Recognition of a ChsH2 zinc ribbon protein by a minibinder

The binder covers a surface of beta strands and neighbouring loops on a ChsH2 rubredoxin-like zinc ribbon domain-containing protein from Patulibacter. This surface presents exposed backbone, a hydrophobic patch and several polar and charged side chains. All structures and outcomes here are computed predictions, and none has been measured in an experiment.

The target sequence is: MSTPLRIPICDRCALALWPPRTLCPRCGGGAWREGDGSRGRAEQTTDLTGDGAPRLATVRLDAGPVVIARAPGVAAGDRVTLSLDAGALQADPDPGSHDRG

The starting binder, 73 residues long, is: GNTVEARAQTLRKQKAFTATIDKDTFKPSADSPEIQELLSGLTLADVLKSSDGTTRVIFQDKDGDYWLFEYPN

Computed backbone of the complex, before any changes:
């Protein structure tokens, strides 16, 4: 059950963040709207050690925040789509993340 | 000391906070007893340094979830 990431955006100051918080850390506001968090670019990847350990990425969302996600098949610099899969963030490479030229 | 505030988040969507982290040992700390108990269960998994000077530290918790802590240079 994978769904595109939706992220809270502060109604008062427009700060986008992940994960959700009760109060905005920038302005103290308590009202939030829902925004698109499903698009970003992988900045770093790491292959963790241990049996079954995942590849993780740090991803800069187009909306601004950096998130951590499971990232099978992702290389640093890739455009990625962010989703929640059973409550965990996953990043998948976008179609055409390879250089065509 | 060689400590700095770091923003912390998990792979799962429910936890984020700010904590102090030692830049030499990567040991995190916080004043809140509930947060400090969480921090004491973390095991260092990796350290990533980006070209813009941001340091990102990855921990694993006792349940197998992963945490990202990040701070500027």
């Amino acid at each position: 059950m994978s769904t595109p990431l939706r992220i809270p955006i502060c109604d008062r100051c427009a700060l986008a963040l992940w994960p959700p918080r009760t109060l905005c850390p920038r302005c103290g506001g308590g009202a939030w709207r829902e925004g698109d968090g499903s698009r970003g670019r992988a900045e770093q990847t790491t292959d963790l050690t241990g049996d079954g350990a995942p590849r993780l990425a740090t991803v800069r969302l187009d909306a601004g925040p950096v998130v951590i996600a499971r990232a099978p098949g992702v290389a640093a610099g890739d455009r990625v789509t962010l989703s929640l899969d059973a409550g965990a963030l996953q990043a998948d490479p976008d179609p055409g993340s390879h250089d065509r030229g | 000391g060689n400590t700095v505030e770091a923003r912390a988040q998990t792979l799962r969507k429910q936890k984020a906070f700010t904590a102090t982290i030692d830049k030499d040992t990567f040991k995190p700390s916080a004043d809140s007893p509930e947060i400090q108990e969480l921090l004491s269960g973390l095991t260092l998994a990796d350290v990533l340094k980006s070209s813009d000077g941001t340091t990102r530290v990855i921990f694993q918790d006792k349940d197998g979830d992963y945490w990202l802590f990040e701070y500027p240079n």

Each design is made from the best one so far, the incumbent, and compared with it. Mutations carry forward only when a design replaces the incumbent.

The first design is D46E/R56Y. Binder Asp46 hydrogen-bonds to target Thr46, while binder Arg56 forms a salt bridge with target Glu43 and hydrogen-bonds to Gln44 and Thr58. Computed binding goes down sharply, and no reliable complex emerges. Loss of the arginine's polar network is a plausible cause, though the longer acid may contribute.

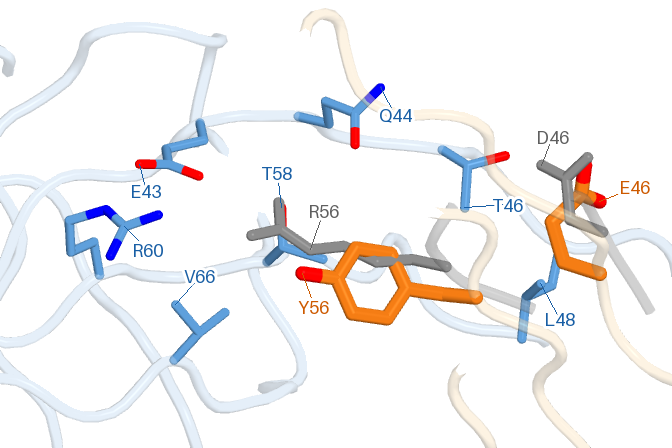
D46E/R56Y near target Glu43, Gln44, Thr46 and Thr58, with old side chains gray, new ones orange and target residues blue. Here and below, any dashes link polar atoms that lie close in one sampled model; a bond that most other predictions lack is treated as absent in the text.

Q9Y/R12K/E70Q alters binder Gln9, which lies against target Pro19, Val67 and Ile68 and hydrogen-bonds to the backbone of Val66 and Ile68. The other two residues only graze the target. The design scores far below the incumbent. Tyrosine keeps the bond to Ile68 but loses that to Val66, and the binder's Arg56 salt bridge also goes, suggesting a disturbance that spreads.

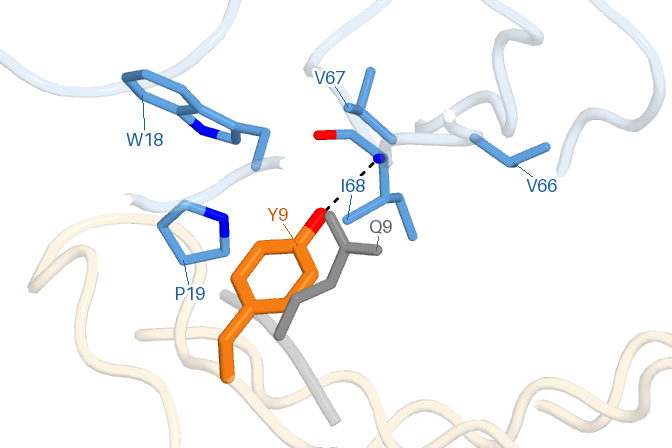
Q9Y beside target Pro19, Val66, Val67 and Ile68.

Q9Y/L11Q/L48H combines that tyrosine with changes to binder Leu11, which rests on target Ile68, Ala69 and Arg70, and binder Leu48, which rests on target Gln44 and Thr46. It is predicted to weaken binding. The binder shifts, and histidine hydrogen-bonds to target Thr46 and Thr58, but binder Tyr9 and Gln11 largely disengage. The new bonds apparently fail to compensate.

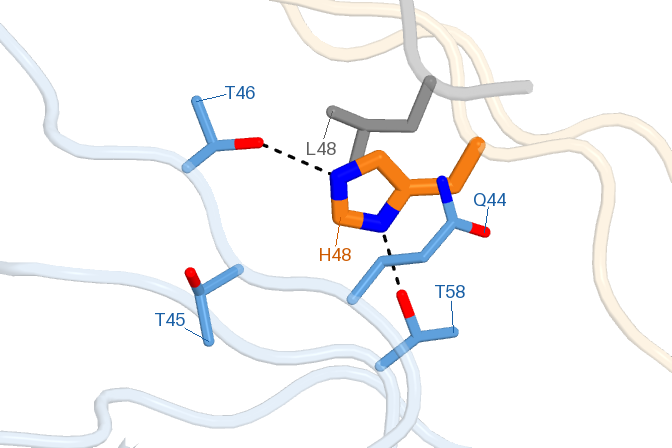
L48H beside target Gln44, Thr45, Thr46 and Thr58.

Q9V/L48T/R56Q shortens three binder side chains: the backbone-binding glutamine, the leucine over target Gln44 and the arginine paired with target Glu43. The predicted loss is large. The binder cannot be placed with confidence, so the cause is uncertain, although valine has no polar side chain and glutamine cannot form a salt bridge.

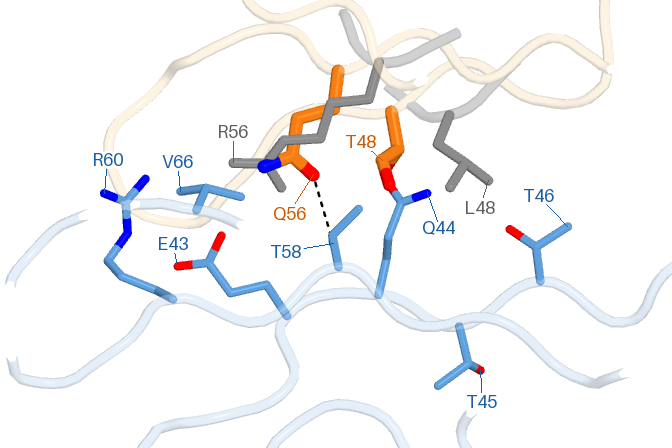
L48T/R56Q near target Glu43, Gln44, Thr46 and Thr58.

Q9Y/A16S/L48F revisits binder Gln9 and Leu48 and also changes Ala16, which sits against target Pro19 and Arg21. It is predicted to be strongly damaging. Phenylalanine makes broad contact, reaching target Thr58 and Ile68, but the binder shifts, its Ser16 disengages and its Tyr9 touches only Pro19. Extra packing seems a poor exchange for the lost hydrogen bonds.

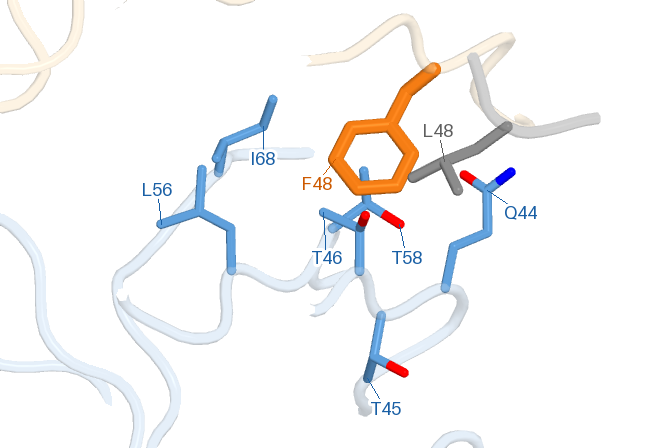
L48F among target Gln44, Thr46, Thr58 and Ile68.

D46I/K49H/R56K replaces the binder's partners for target Thr46 and Glu43, along with a lysine that brushes target Gln44. Computed binding drops steeply, leaving no dependable arrangement. Lysine preserves the charge at position 56, so arginine's reach and hydrogen-bonding geometry may matter, but the companion mutations prevent a firm conclusion.

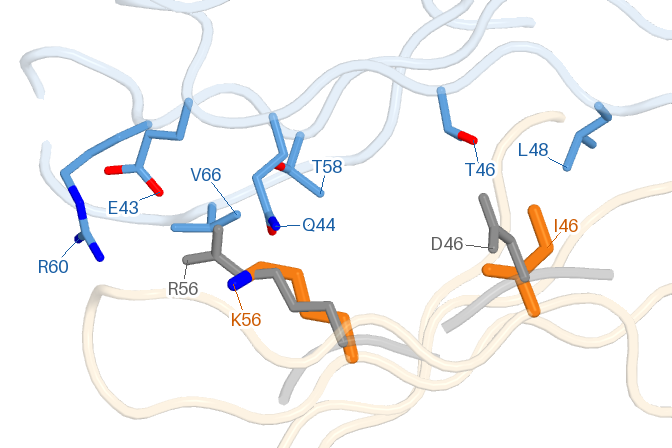
D46I/R56K near target Glu43, Gln44, Thr46 and Thr58.

G1S/S29T/D46K changes two binder residues without lasting target contacts and the aspartate bonded to target Thr46. It is predicted to be advantageous and becomes the incumbent. Binder Lys46 lies along target Thr46 and Leu48, so its hydrocarbon stem may suit this spot better than a short acid. It is the likeliest contributor, though its effect is not isolated.

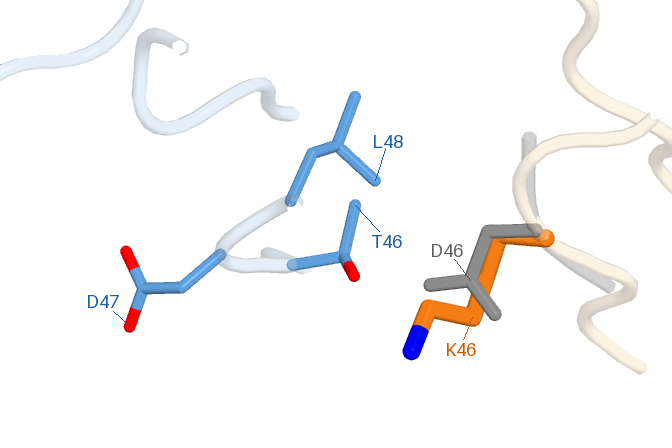
D46K beside target Thr46, Asp47 and Leu48.

Q9E/L68K puts charges at binder Gln9, still bonded to the target backbone, and binder Leu68, which covers target Thr58 and Ile68. The design scores far below the new incumbent and has no convincing placement. Either change could explain this: glutamate lacks the amide's hydrogen-bond donor, and lysine brings charge to a largely nonpolar patch.

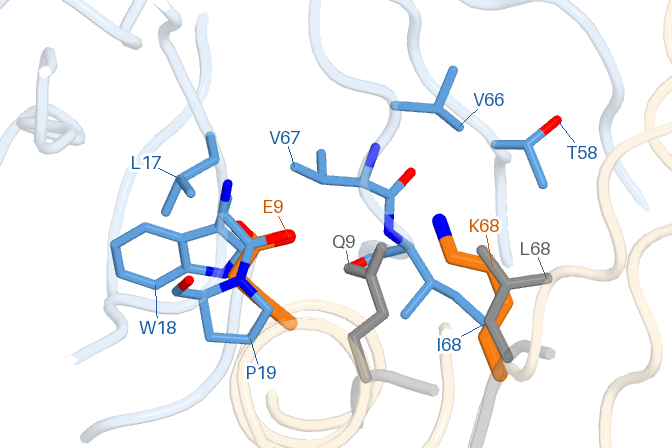
Q9E/L68K overlaid on the incumbent's pose, near target Pro19, Thr58, Val66 and Ile68.

R7W/Q9W replaces the same glutamine and binder Arg7, which initially bonded to the target backbone but has no stable contact in this incumbent. A large predicted loss follows. Binder Trp7 finds no partner, while Trp9 touches target Pro19 and Val66 without hydrogen bonds. Aromatic bulk appears unable to substitute for the amide.

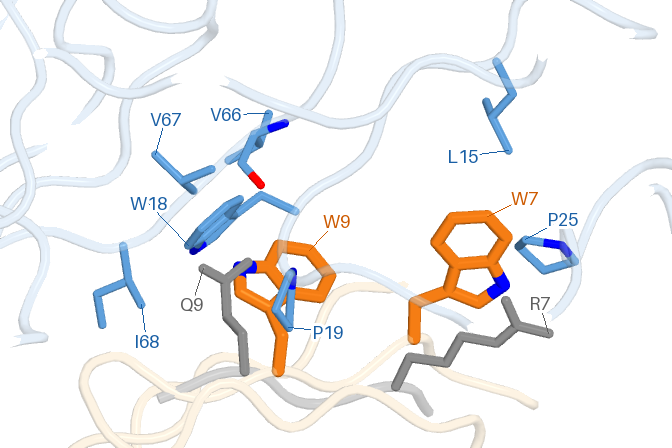
R7W/Q9W near target Trp18, Pro19, Val66 and Ile68.

R7D/A45L changes that idle arginine and binder Ala45, which just reaches target Leu48. Computed binding goes up, and both mutations join the incumbent. Binder Asp7 forms a salt bridge with target Arg21, and binder Leu45 settles against target Leu48. Complementary charge and fuller hydrophobic contact may both help, in unknown proportions.

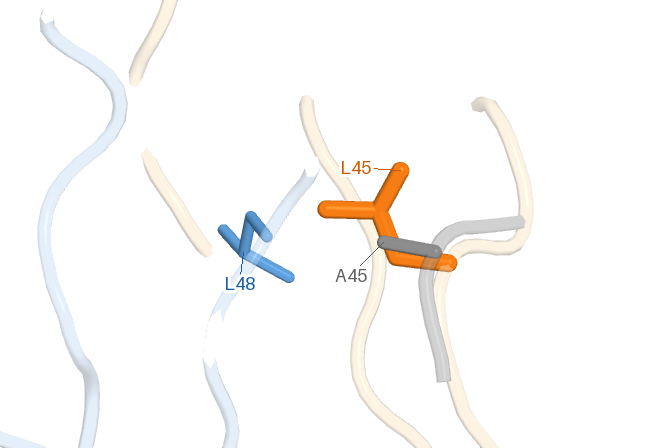
A45L beside target Leu48.

In Q14W/I58Y/E70Y, aromatics replace binder Gln14, which touches target Trp18 and bonds to the Gly87 backbone, binder Ile58, which meets target Ile68, and binder Glu70, which skims target Val66. The combination is predicted to weaken binding greatly. No trustworthy complex results, so crowding by the larger rings is only a possible explanation.

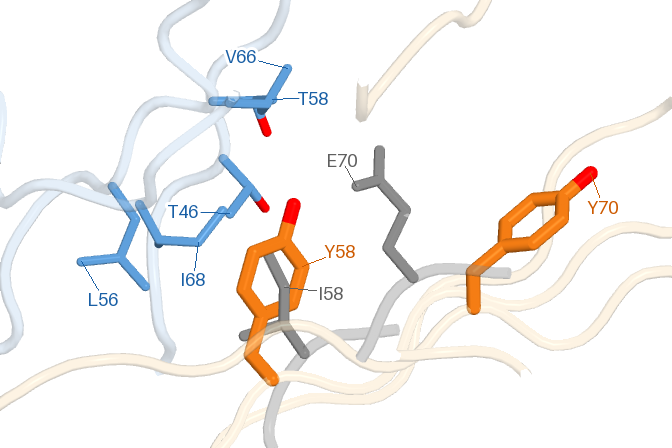
I58Y/E70Y near target Leu56, Thr58, Val66 and Ile68.

R12L/Y66M changes binder Arg12, against target Ala88, and binder Tyr66, spread over target Leu48, Pro54 and Leu56. It scores below the incumbent. Leucine retains Ala88, but methionine misses Pro54, perhaps because a slender chain covers less than a ring. The binder's Asp7 salt bridge and its Leu11 backbone bond to target Leu89 also disappear.

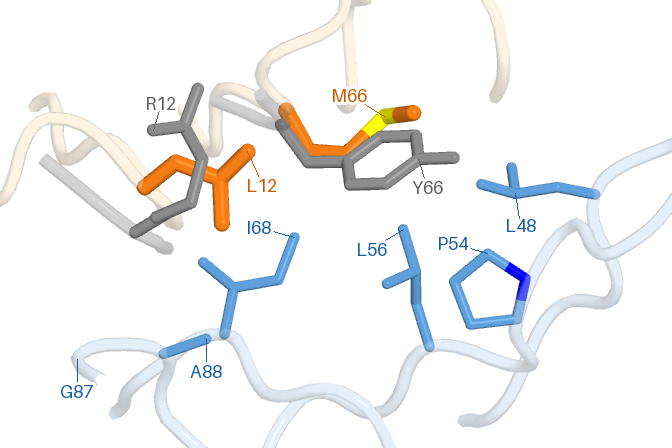
R12L/Y66M near target Leu48, Pro54, Leu56 and Ala88.

A6V/Q9Y alters a binder alanine with no persistent contact and the glutamine bonded to target Val66 and Ile68. Computed binding goes down substantially. Tyrosine leans on target Trp18 and Pro19 and makes neither backbone bond. This points to Gln9's importance, although valine could affect the binder's own fold.

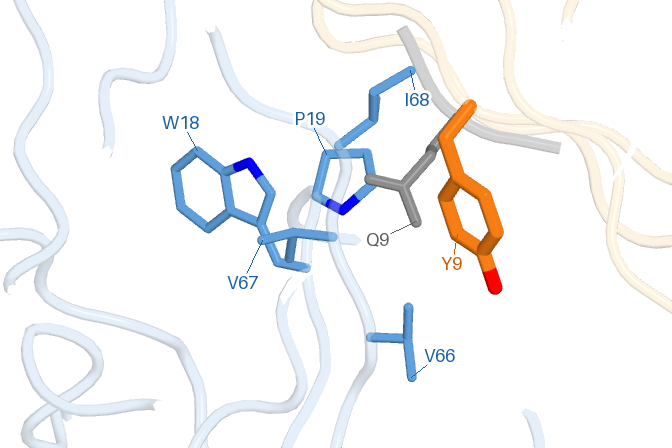
Q9Y beside target Trp18, Pro19, Val66 and Ile68.

R12T/L48T/Y66R replaces the binder residues touching target Ala88, Gln44 and the patch around Pro54, respectively. It is predicted to be severely damaging, with no well-defined complex. Arginine probably suits that nonpolar patch poorly, and the threonines may sacrifice packing.

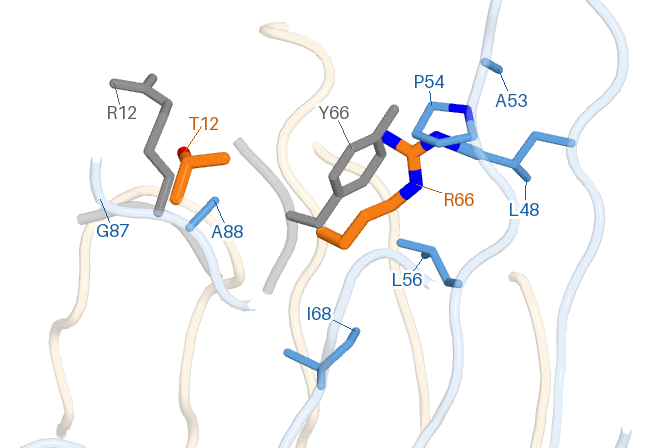
R12T/Y66R near target Leu48, Pro54, Leu56 and Ala88.

D52E/R56I/L68A changes binder Asp52, in marginal contact with target Arg60, as well as the arginine paired with target Glu43 and the leucine over target Thr58 and Ile68. The result is a large predicted loss. Binder Glu52 gains a salt bridge to Arg60, but Ile56 retains only packing against Thr58, and Ala68 only against Ile68. The new ion pair seemingly cannot repay these losses.

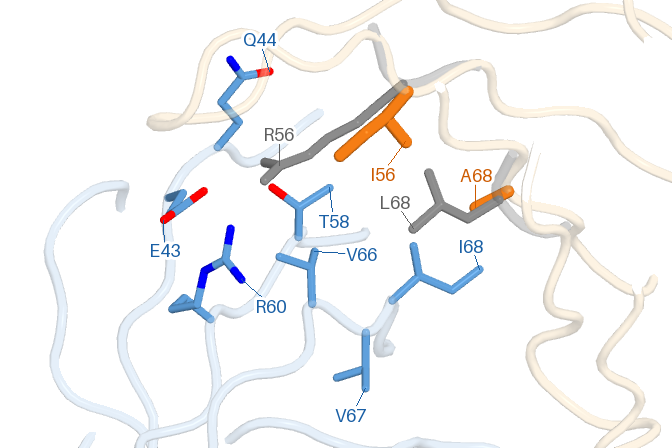
R56I/L68A near target Glu43, Gln44, Thr58 and Ile68.

T10V/F17M/Y66K alters binder Thr10 and Phe17, both in glancing contact with the target, and the tyrosine covering target Leu48, Pro54 and Leu56. It scores far below the incumbent, and the binder's position is uncertain. As with arginine, a charge on this hydrophobic patch is a plausible cause.

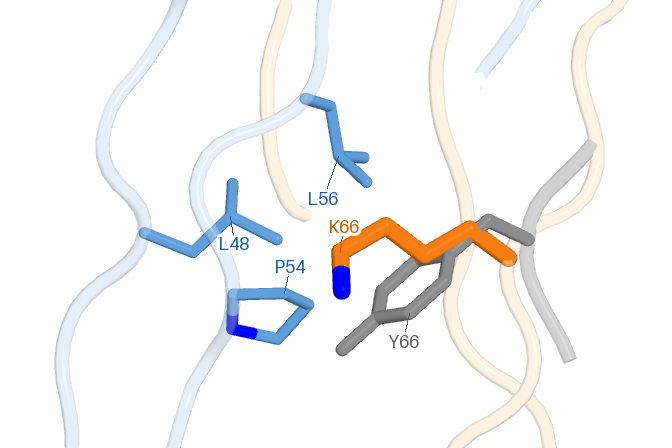
Y66K overlaid on the incumbent's pose, beside target Leu48, Pro54 and Leu56.

Q14G/D24E removes the binder side chain that engages target Trp18 and Gly87 and lengthens an aspartate with no regular target contact. It is predicted to weaken binding. Glycine merely brushes target Pro20, and although binder Lys13 now meets Trp18, binder Leu11 and Arg12 lose target Ala88. Glutamine may therefore help to seat this loop.

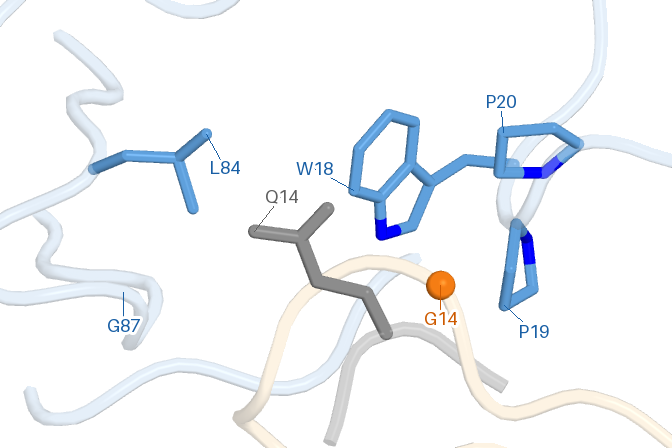
Q14G near target Trp18, Pro20, Leu84 and Gly87.

The best design overall carries G1S/R7D/S29T/A45L/D46K. It scores far above the starting binder, and its interface is predicted with confidence.

Its sequence is: SNTVEADAQTLRKQKAFTATIDKDTFKPTADSPEIQELLSGLTLLKVLKSSDGTTRVIFQDKDGDYWLFEYPN

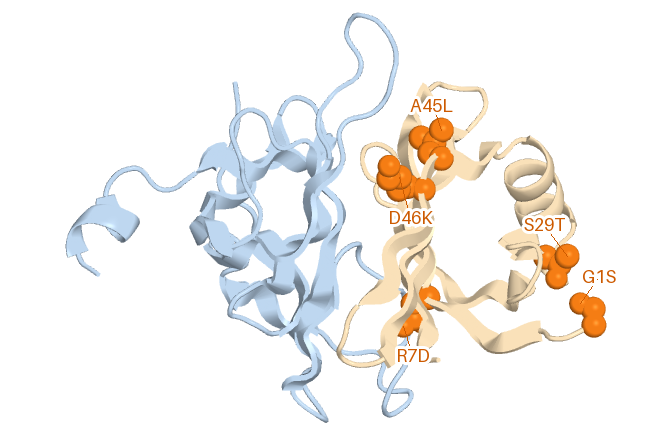
The final complex, with the target pale blue, the binder pale orange and side chains that differ from the start as orange spheres.

The predictions favor a binder with two polar anchors: Gln9, whose amide bonds to the backbone of target Val66 and Ile68, and Arg56, which engages target Glu43, Gln44 and Thr58. Every design that replaces either scores lower, though always alongside other mutations. They also favor aliphatic binder residues at positions 11, 58 and 68 around target Ile68, an aromatic ring at 66 over target Leu48, Pro54 and Leu56, and retention of binder Gln14 and Leu48.

The predicted gains come with an acid at binder position 7 facing target Arg21, and with leucine at 45 and lysine at 46 reaching target Leu48. The predictions disfavor bulky aromatics at binder position 9, charges over the hydrophobic patch, and new contacts acquired at the expense of the existing hydrogen-bond networks.